# Substitutions in an antibody Fv against a bacterial carrier domain-containing protein

Target, a bacterial carrier domain-containing protein: MKIKLLDAIREIRPDLEFDGSVDFALHGVLDSLDIVLLVDEIEATLGIEIEVSQINPDVFSSFVTLLAYLNESSQR

Starting Fv: VH: EVQLVESGGGLVQPGGSLRLSCAASGFTLSSRRMTWVRQAPGKGLEWVSVILALDVTQYADSVKGRFTISRHNSKNTLFLQMNSLRAEDTAVYYCARRPEGSRALVWGQGTTVTVSS VL: DIQMTQSPSSLSASVGDRVTITCRASQSIRRGLNWYQQKPGKAPKLLIFAASSLQTGAPSRFSGSGSGTDFTLTISSLQPEDFATYYCQQDYPHGRYTFGQGTKLEIK

A model of the two together, with the target as the first chain:
Amino acid sequence: MKIKLLDAIREIRPDLEFDGSVDFALHGVLDSLDIVLLVDEIEATLGIEIEVSQINPDVFSSFVTLLAYLNESSQR
Amino acid sequence: EVQLVESGGGLVQPGGSLRLSCAASGFTLSSRRMTWVRQAPGKGLEWVSVILALDVTQYADSVKGRFTISRHNSKNTLFLQMNSLRAEDTAVYYCARRPEGSRALVWGQGTTVTVSS
Amino acid sequence: DIQMTQSPSSLSASVGDRVTITCRASQSIRRGLNWYQQKPGKAPKLLIFAASSLQTGAPSRFSGSGSGTDFTLTISSLQPEDFATYYCQQDYPHGRYTFGQGTKLEIK
């Protein structure tokens, strides 16, 4: 999951330099278009549909918060 | 099963307007990527427009400023408002969707738009 | 926008032939390339996604290869029902999709 999520973020923003550490921020780094493109990339490549109510600052606050959400969603 | 049915095509004069509909069943439109693709007679497929999560939209350069993609989640229906129509807009218009966990597009049967004097 | 170029534009072949169709992207699309089959009067049908993955229900005689900018669709032993037009399509995450111009496969 972690490596696939990092690859998805790199697809959307190849200009960003990050090492995939669990503590790096997404809020204020990805703009609203980046977020919806990332949502679409996650669905297409990881098979996880993110409900519209979960496209919010809490879930998309940081790499760790998004990764935790995706891991929980994949276990349903 | 997922099903898409386009409607609203017809004959229209250059400069006219037309609204296409795509009725969806077997899934909810609200968070899904939906797209319009067209095919002119005897020609290849051409991407027209996409609507993403939070109703973020993008358009092919050939239609930008003239076409508007939208959806009504309560009606489970996707729309394409086409204004300032030109002869080169003559085509069969398909709506399409990616099913969960797939890059595949599921297509409707298409609706025909003819722009002619 | 990314331009997708298919070759050849048309091809004549006999039942049982091995057929290859190529697709080039104007810039790297990694493995974000799909192949569609379209018969007259019908909507396109997906055959290959992610450059090389066979769609469920598609015949195993279809295969895809490539990454980056150069991609190939192969039909290992052509069948009568395979005469159709084939399109490549880039499926990159930036919200824009483009198709190749198509390859018409005809019976010789």

Numbering is sequential along each chain. The target site pairs a hydrophobic patch (Val36, Val39, Val52, Ile55) with many acidic residues. At the start, heavy Leu52, Ala53, Leu54 and Val56 gather around target Val36. Salt bridges join heavy Arg32 to target Glu43 and Glu49, heavy Arg33 and Arg98 to target Asp40, heavy Arg103 to target Glu41, and light Arg30 to target Glu11.

All structures and effects come from computing and comparing predicted interfaces, not from measurement.

## Round 1: heavy Glu100 to Lys, light Arg30 to Asn, light His94 to Lys

Together, these substitutions are a predicted gain for binding. Heavy Glu100 only grazes the target, whereas Lys lies against target Glu49, and heavy Gly101 and Ser102 gain backbone hydrogen bonds to target Glu43 and Ala44. Light Asn30 holds target Glu11 by a hydrogen bond instead of a salt bridge, light position 94 stays marginal, and heavy Ala53 loosens from target Val36.

Lysine plausibly suits this acidic surface better than glutamate, though its share is not isolated. The variant becomes the current lead.

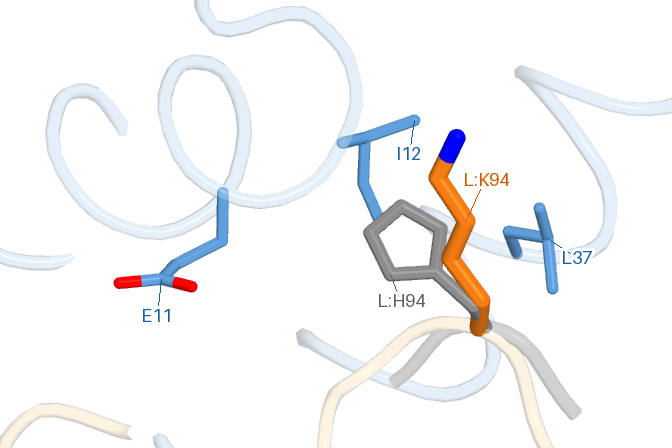
Light His94 to Lys near target Glu11, Ile12 and Leu37, with the old side chain gray, the new one orange and target residues blue. Only one of the repeated predictions is pictured each time, with dashes for its possible hydrogen bonds; the description keeps to bonds found in a majority of the models.

## Round 2: heavy Ala53 to Gly, Leu54 to Pro, Arg103 to Ser

This variant is predicted to bind far less tightly than the current lead, and cannot be placed reliably on the target. It gives up the leucine that covers target Val36 and Ile55 and the arginine paired with target Glu41. Glycine and proline may also reshape heavy CDR2.

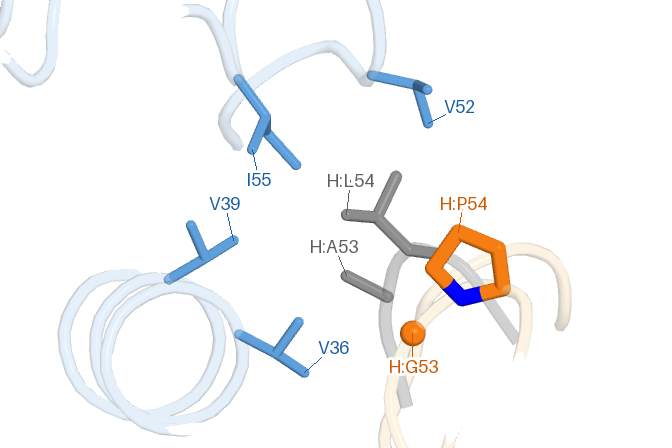
Heavy Leu54 to Pro and Ala53 to Gly, with target Val36, Val39, Val52 and Ile55.

## Round 3: heavy Ser31 to Asn

The substitution boosts predicted affinity. Serine makes only glancing contacts in the current lead, while the longer asparagine hydrogen-bonds to the backbone of target Ile50 and rests against Val52. Heavy Arg32 also gains the target's Ile50 backbone and Glu51, and heavy Ala53 meets target Val39, although light Asn30 loses its hydrogen bond.

The amide seems to seat heavy CDR1 against the target loop. Asn31 joins the current lead.

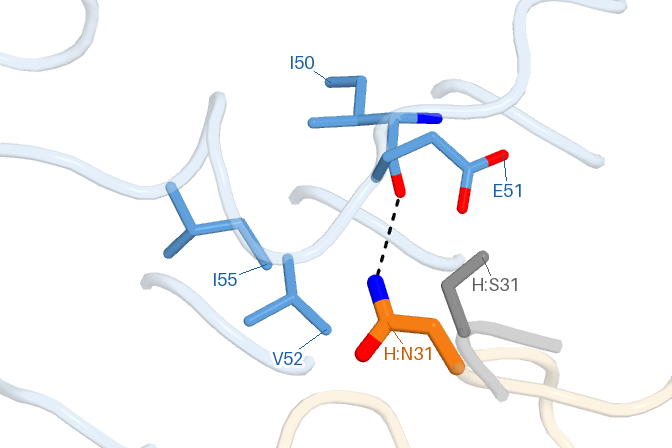
Heavy Ser31 to Asn, with target Ile50, Glu51 and Val52.

## Round 4: heavy Leu29 to Ile, light Asn30 to Arg, light Pro93 to Gly

The set is a loss for modelled binding. Neither residue at heavy position 29 makes a lasting contact. Light Arg30 reaches the target's Arg10 backbone and Pro14, but light Gly93 gives up proline's packing against target Glu11 and Ile12. The contacts just gained by heavy Arg32 and Ala53 also disappear, which may outweigh the additions.

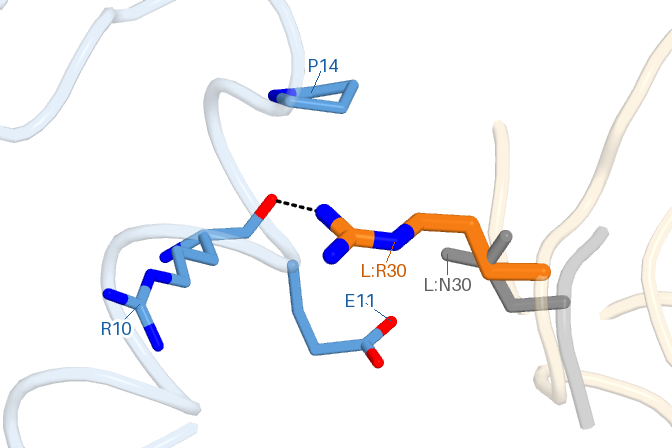
Light Asn30 to Arg, with target Arg10, Glu11 and Pro14.

## Round 5: heavy Gln58 to Leu, heavy Lys100 to Glu, light Lys94 to Tyr

The modelled complex is much weaker than that of the current lead. Light Tyr94 adds packing against target Leu33 and Leu37, while heavy position 58 loses a faint contact. Heavy Glu100 keeps target Gly47 but leaves Glu49, and heavy Arg32 loses part of its hold on that loop. Repulsion between the glutamates is a plausible contributor.

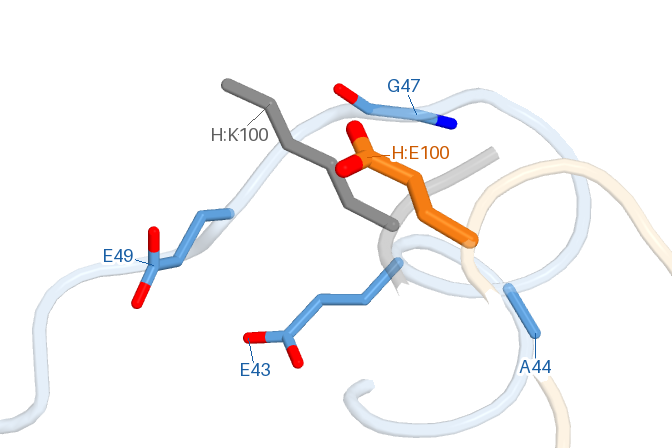
Heavy Lys100 to Glu, with target Glu43, Gly47 and Glu49.

## Round 6: heavy Arg32 to Lys, heavy Leu54 to Tyr, light Asn30 to Leu

These substitutions severely compromise predicted affinity. Heavy Lys32 preserves the salt bridges to target Glu43 and Glu49 but misses Glu51 and the Ile50 backbone. Heavy Tyr54 retains target Val52 while losing Val36 and Ile55, suggesting that the ring fits poorly. Light Leu30 finds target Pro14, and new salt bridges form elsewhere, without making up the difference.

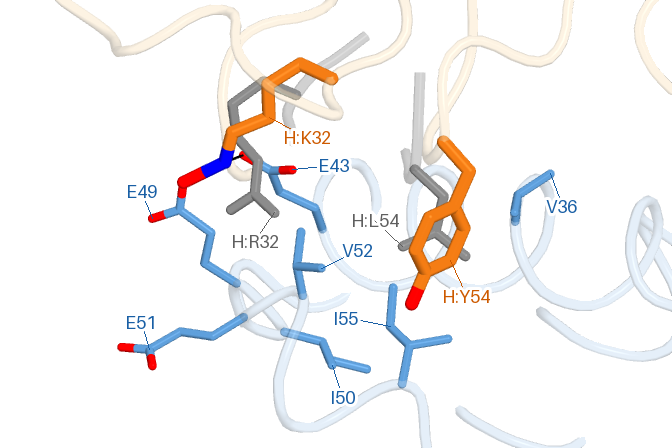
Heavy Arg32 to Lys and Leu54 to Tyr, with target Val36, Glu43, Glu49 and Val52.

## Round 7: heavy Ala53 to Leu, heavy Gly101 to Pro, light Lys94 to Phe

This combination is a large predicted loss for binding, leaving no dependable model of the complex. Leucine may be too bulky where heavy Ala53 meets target Val39. Proline, rigid and lacking an amide hydrogen, could disrupt the backbone bond from heavy Gly101 to target Glu43. Light Lys94 has little contact to lose.

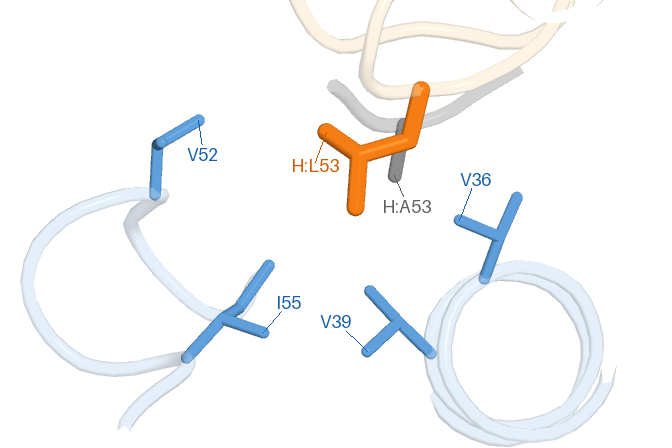
Heavy Ala53 to Leu, with target Val36, Val39, Val52 and Ile55.

## Round 8: light Asn30 to Arg

The variant is expected to bind less tightly than the current lead. Where asparagine brushes target Glu11, arginine forms a salt bridge and also contacts the target's Arg10 backbone and Pro14. Heavy Arg32, however, loses target Glu51. Richer local contacts may come at a cost across the interface.

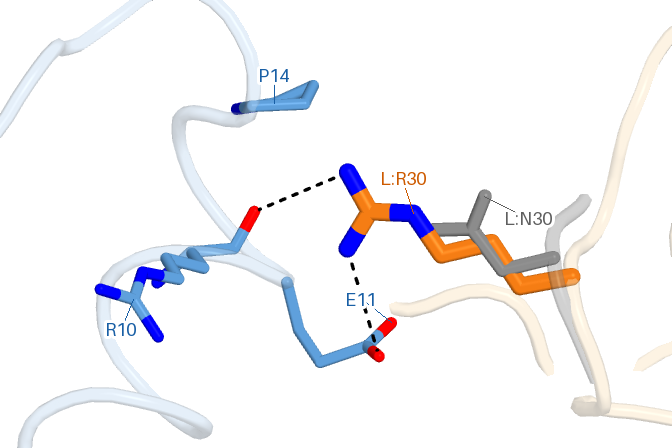
Light Asn30 to Arg, beside target Arg10, Glu11 and Pro14.

## Round 9: heavy Arg33 to Tyr, Ala53 to Asp, Arg98 to Leu

The substitutions sharply reduce computed affinity, and the binding geometry becomes uncertain. Both arginines that pair with target Asp40 are gone, and a carboxylate replaces the methyl group facing target Val39. Either change could be costly, but their effects cannot be separated.

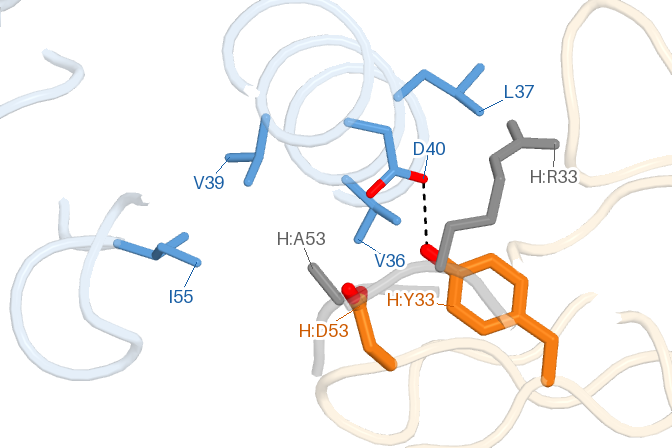
Heavy Ala53 to Asp and Arg33 to Tyr, with target Val36, Val39 and Asp40.

## Round 10: heavy Arg32 to Met

This single substitution is a large loss for predicted binding. Arginine engages target Glu43, Glu49, Glu51 and the Ile50 backbone, whereas methionine holds no stable contact. Heavy Ala53 and Gly101 lose their contacts too. A long side chain is apparently not enough without the charged, hydrogen-bonding tip.

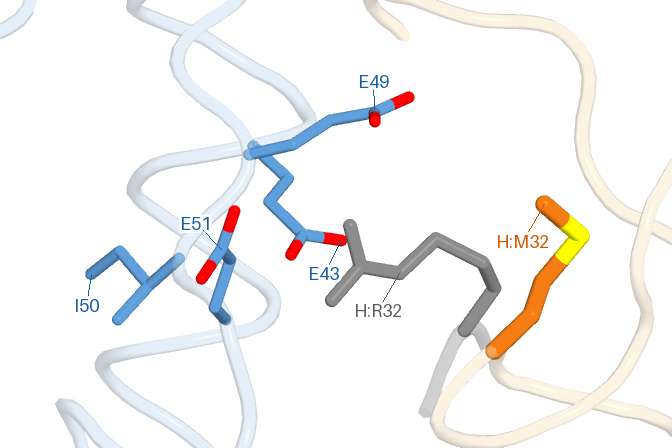
Heavy Arg32 to Met, with target Glu43, Glu49, Ile50 and Glu51.

## Round 11: light Asn30 to Leu

The variant is modelled to bind less tightly than the current lead. Light Leu30 and Tyr92 settle against target Pro14, but light Pro93 leaves target Glu11. Heavy Arg32 loses its packing against target Glu43 and its salt bridge to Glu49, so a peripheral gain again seems to disturb a central anchor.

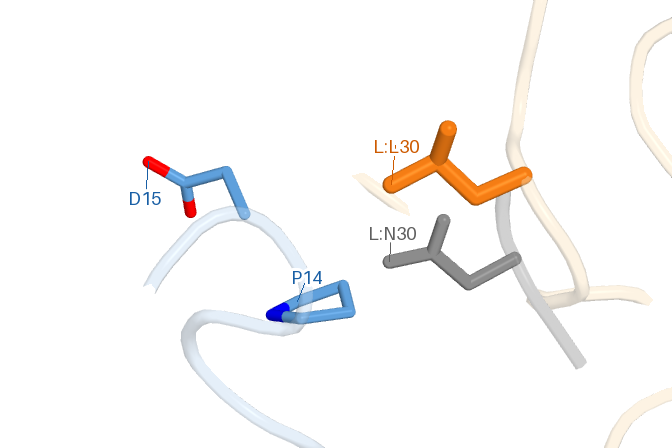
Light Asn30 to Leu near target Pro14 and Asp15, with the old binder laid onto the new pose.

## Round 12: heavy Asn31 to Thr

The substitution strongly compromises predicted affinity. Threonine hydrogen-bonds to target Glu43 and Glu49 in place of asparagine's contacts with Ile50 and Val52. The round 3 gains at heavy Arg32 and Ala53 vanish as well. Like serine, threonine is probably too short to secure the target backbone.

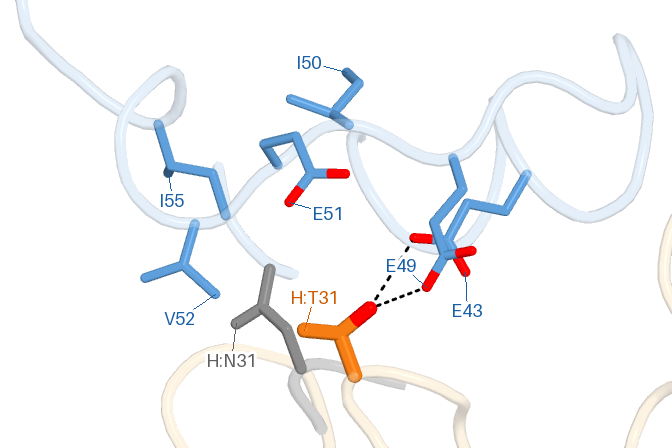
Heavy Asn31 to Thr, with target Glu43, Glu49, Ile50 and Val52.

## Round 13: heavy Arg32 to Met, Ser102 to Trp, Arg103 to Lys

The set is a major loss for computed binding, and no trustworthy arrangement emerges. Heavy Met32 is already very damaging alone. Whether tryptophan disturbs the backbone bond to target Ala44, or lysine weakens the bridge to target Glu41, remains unresolved.

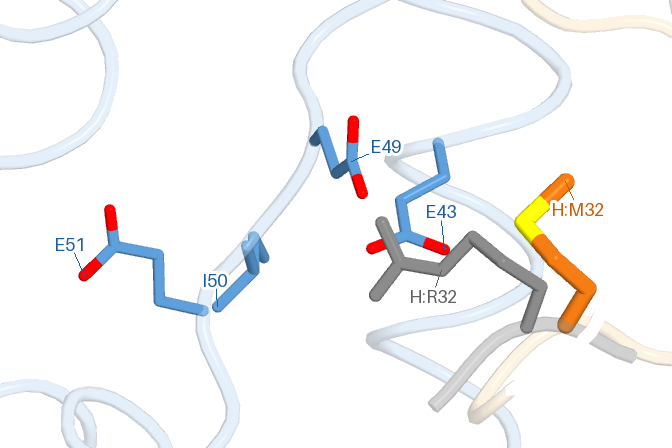
Heavy Arg32 to Met, beside target Glu43, Glu49, Ile50 and Glu51.

## Round 14: heavy Ser102 to Asp

The predicted complex is less tight than that of the current lead. The backbone bond to target Ala44 survives, but heavy Arg32 loses target Glu51. The local contacts do not explain the result, though added negative charge may be unwelcome near this acidic helix.

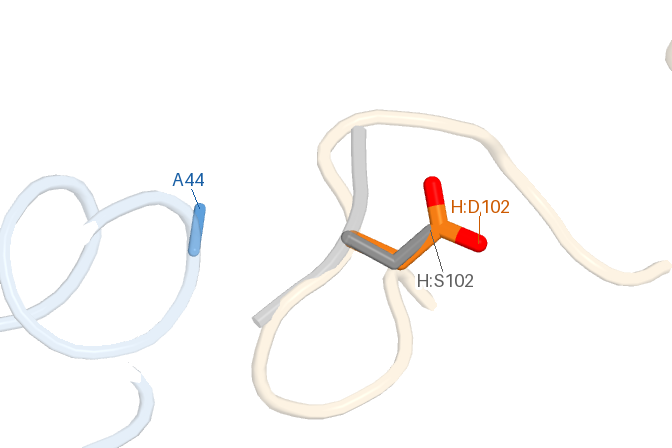
Heavy Ser102 to Asp, with target Ala44.

## Round 15: light Asn30 to Arg, Tyr92 to Asp, Pro93 to Gly

Together, these substitutions boost predicted affinity. The new residues themselves touch little: light Arg30 skims target Glu11 and Pro14, light Asp92 makes no lasting contact, and light Gly93 gives up packing against target Glu11 and Ile12. Instead, the unchanged light Arg31 gains salt bridges to target Glu11 and Glu41, suggesting that the loops rearrange.

Light Arg30 and Gly93 also appear in the unfavorable round 4, so the benefit seems to depend on context. All three enter the current lead.

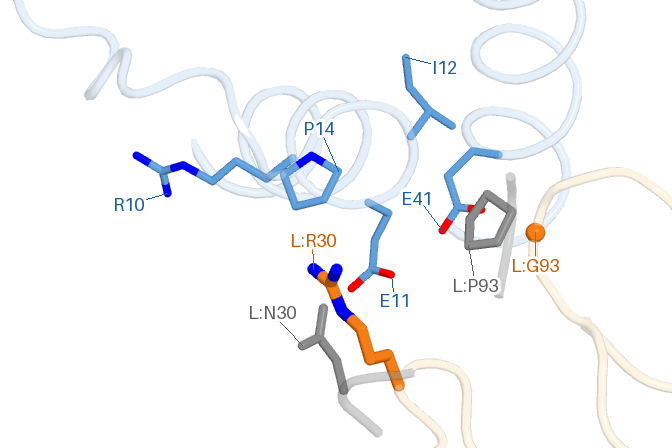
Light Pro93 to Gly and Asn30 to Arg, with target Glu11, Ile12, Pro14 and Glu41.

## The final design

The round 15 variant is the best overall, with predicted binding far better than at the start. It carries heavy Asn31 and Lys100 and light Asp92, Gly93 and Lys94, with light position 30 restored to Arg.

Final Fv: VH: EVQLVESGGGLVQPGGSLRLSCAASGFTLSNRRMTWVRQAPGKGLEWVSVILALDVTQYADSVKGRFTISRHNSKNTLFLQMNSLRAEDTAVYYCARRPKGSRALVWGQGTTVTVSS VL: DIQMTQSPSSLSASVGDRVTITCRASQSIRRGLNWYQQKPGKAPKLLIFAASSLQTGAPSRFSGSGSGTDFTLTISSLQPEDFATYYCQQDDGKGRYTFGQGTKLEIK

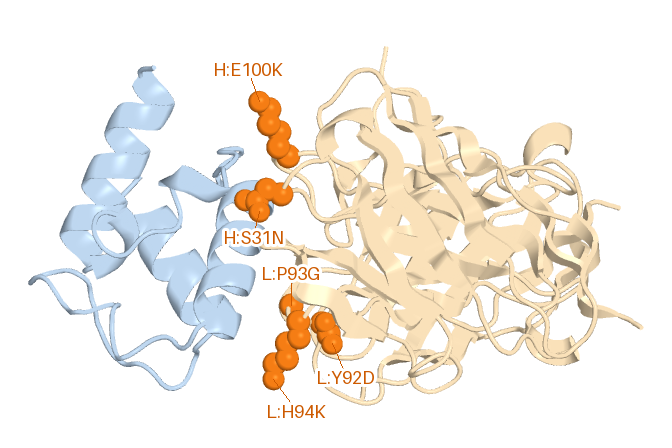
The whole final complex, with the target pale blue, the binder pale orange and side chains that differ from the start as orange spheres.

## What this target wants

The predictions favor positive side chains facing the target's acids. Heavy Arg32 at target Glu43 and Glu49 has the clearest support, along with heavy Asn31, whose amide reaches the target's Ile50 backbone. Heavy Arg33 and Arg98 at target Asp40, heavy Arg103 at target Glu41, heavy Lys100 near target Glu49, and light Arg31 at target Glu11 and Glu41 fit the same pattern, though none is tested alone.

The favored designs cover the hydrophobic patch with aliphatic heavy Leu52, Leu54 and Val56 and a small Ala53, and keep backbone hydrogen bonds through heavy Gly101 and Ser102. The predictions argue against acidic residues at heavy positions 100 and 102 and, more tentatively, against proline or extra bulk in the contacting parts of heavy CDR2 and CDR3. They also disfavor new peripheral contacts that come with a looser hold by heavy Arg32.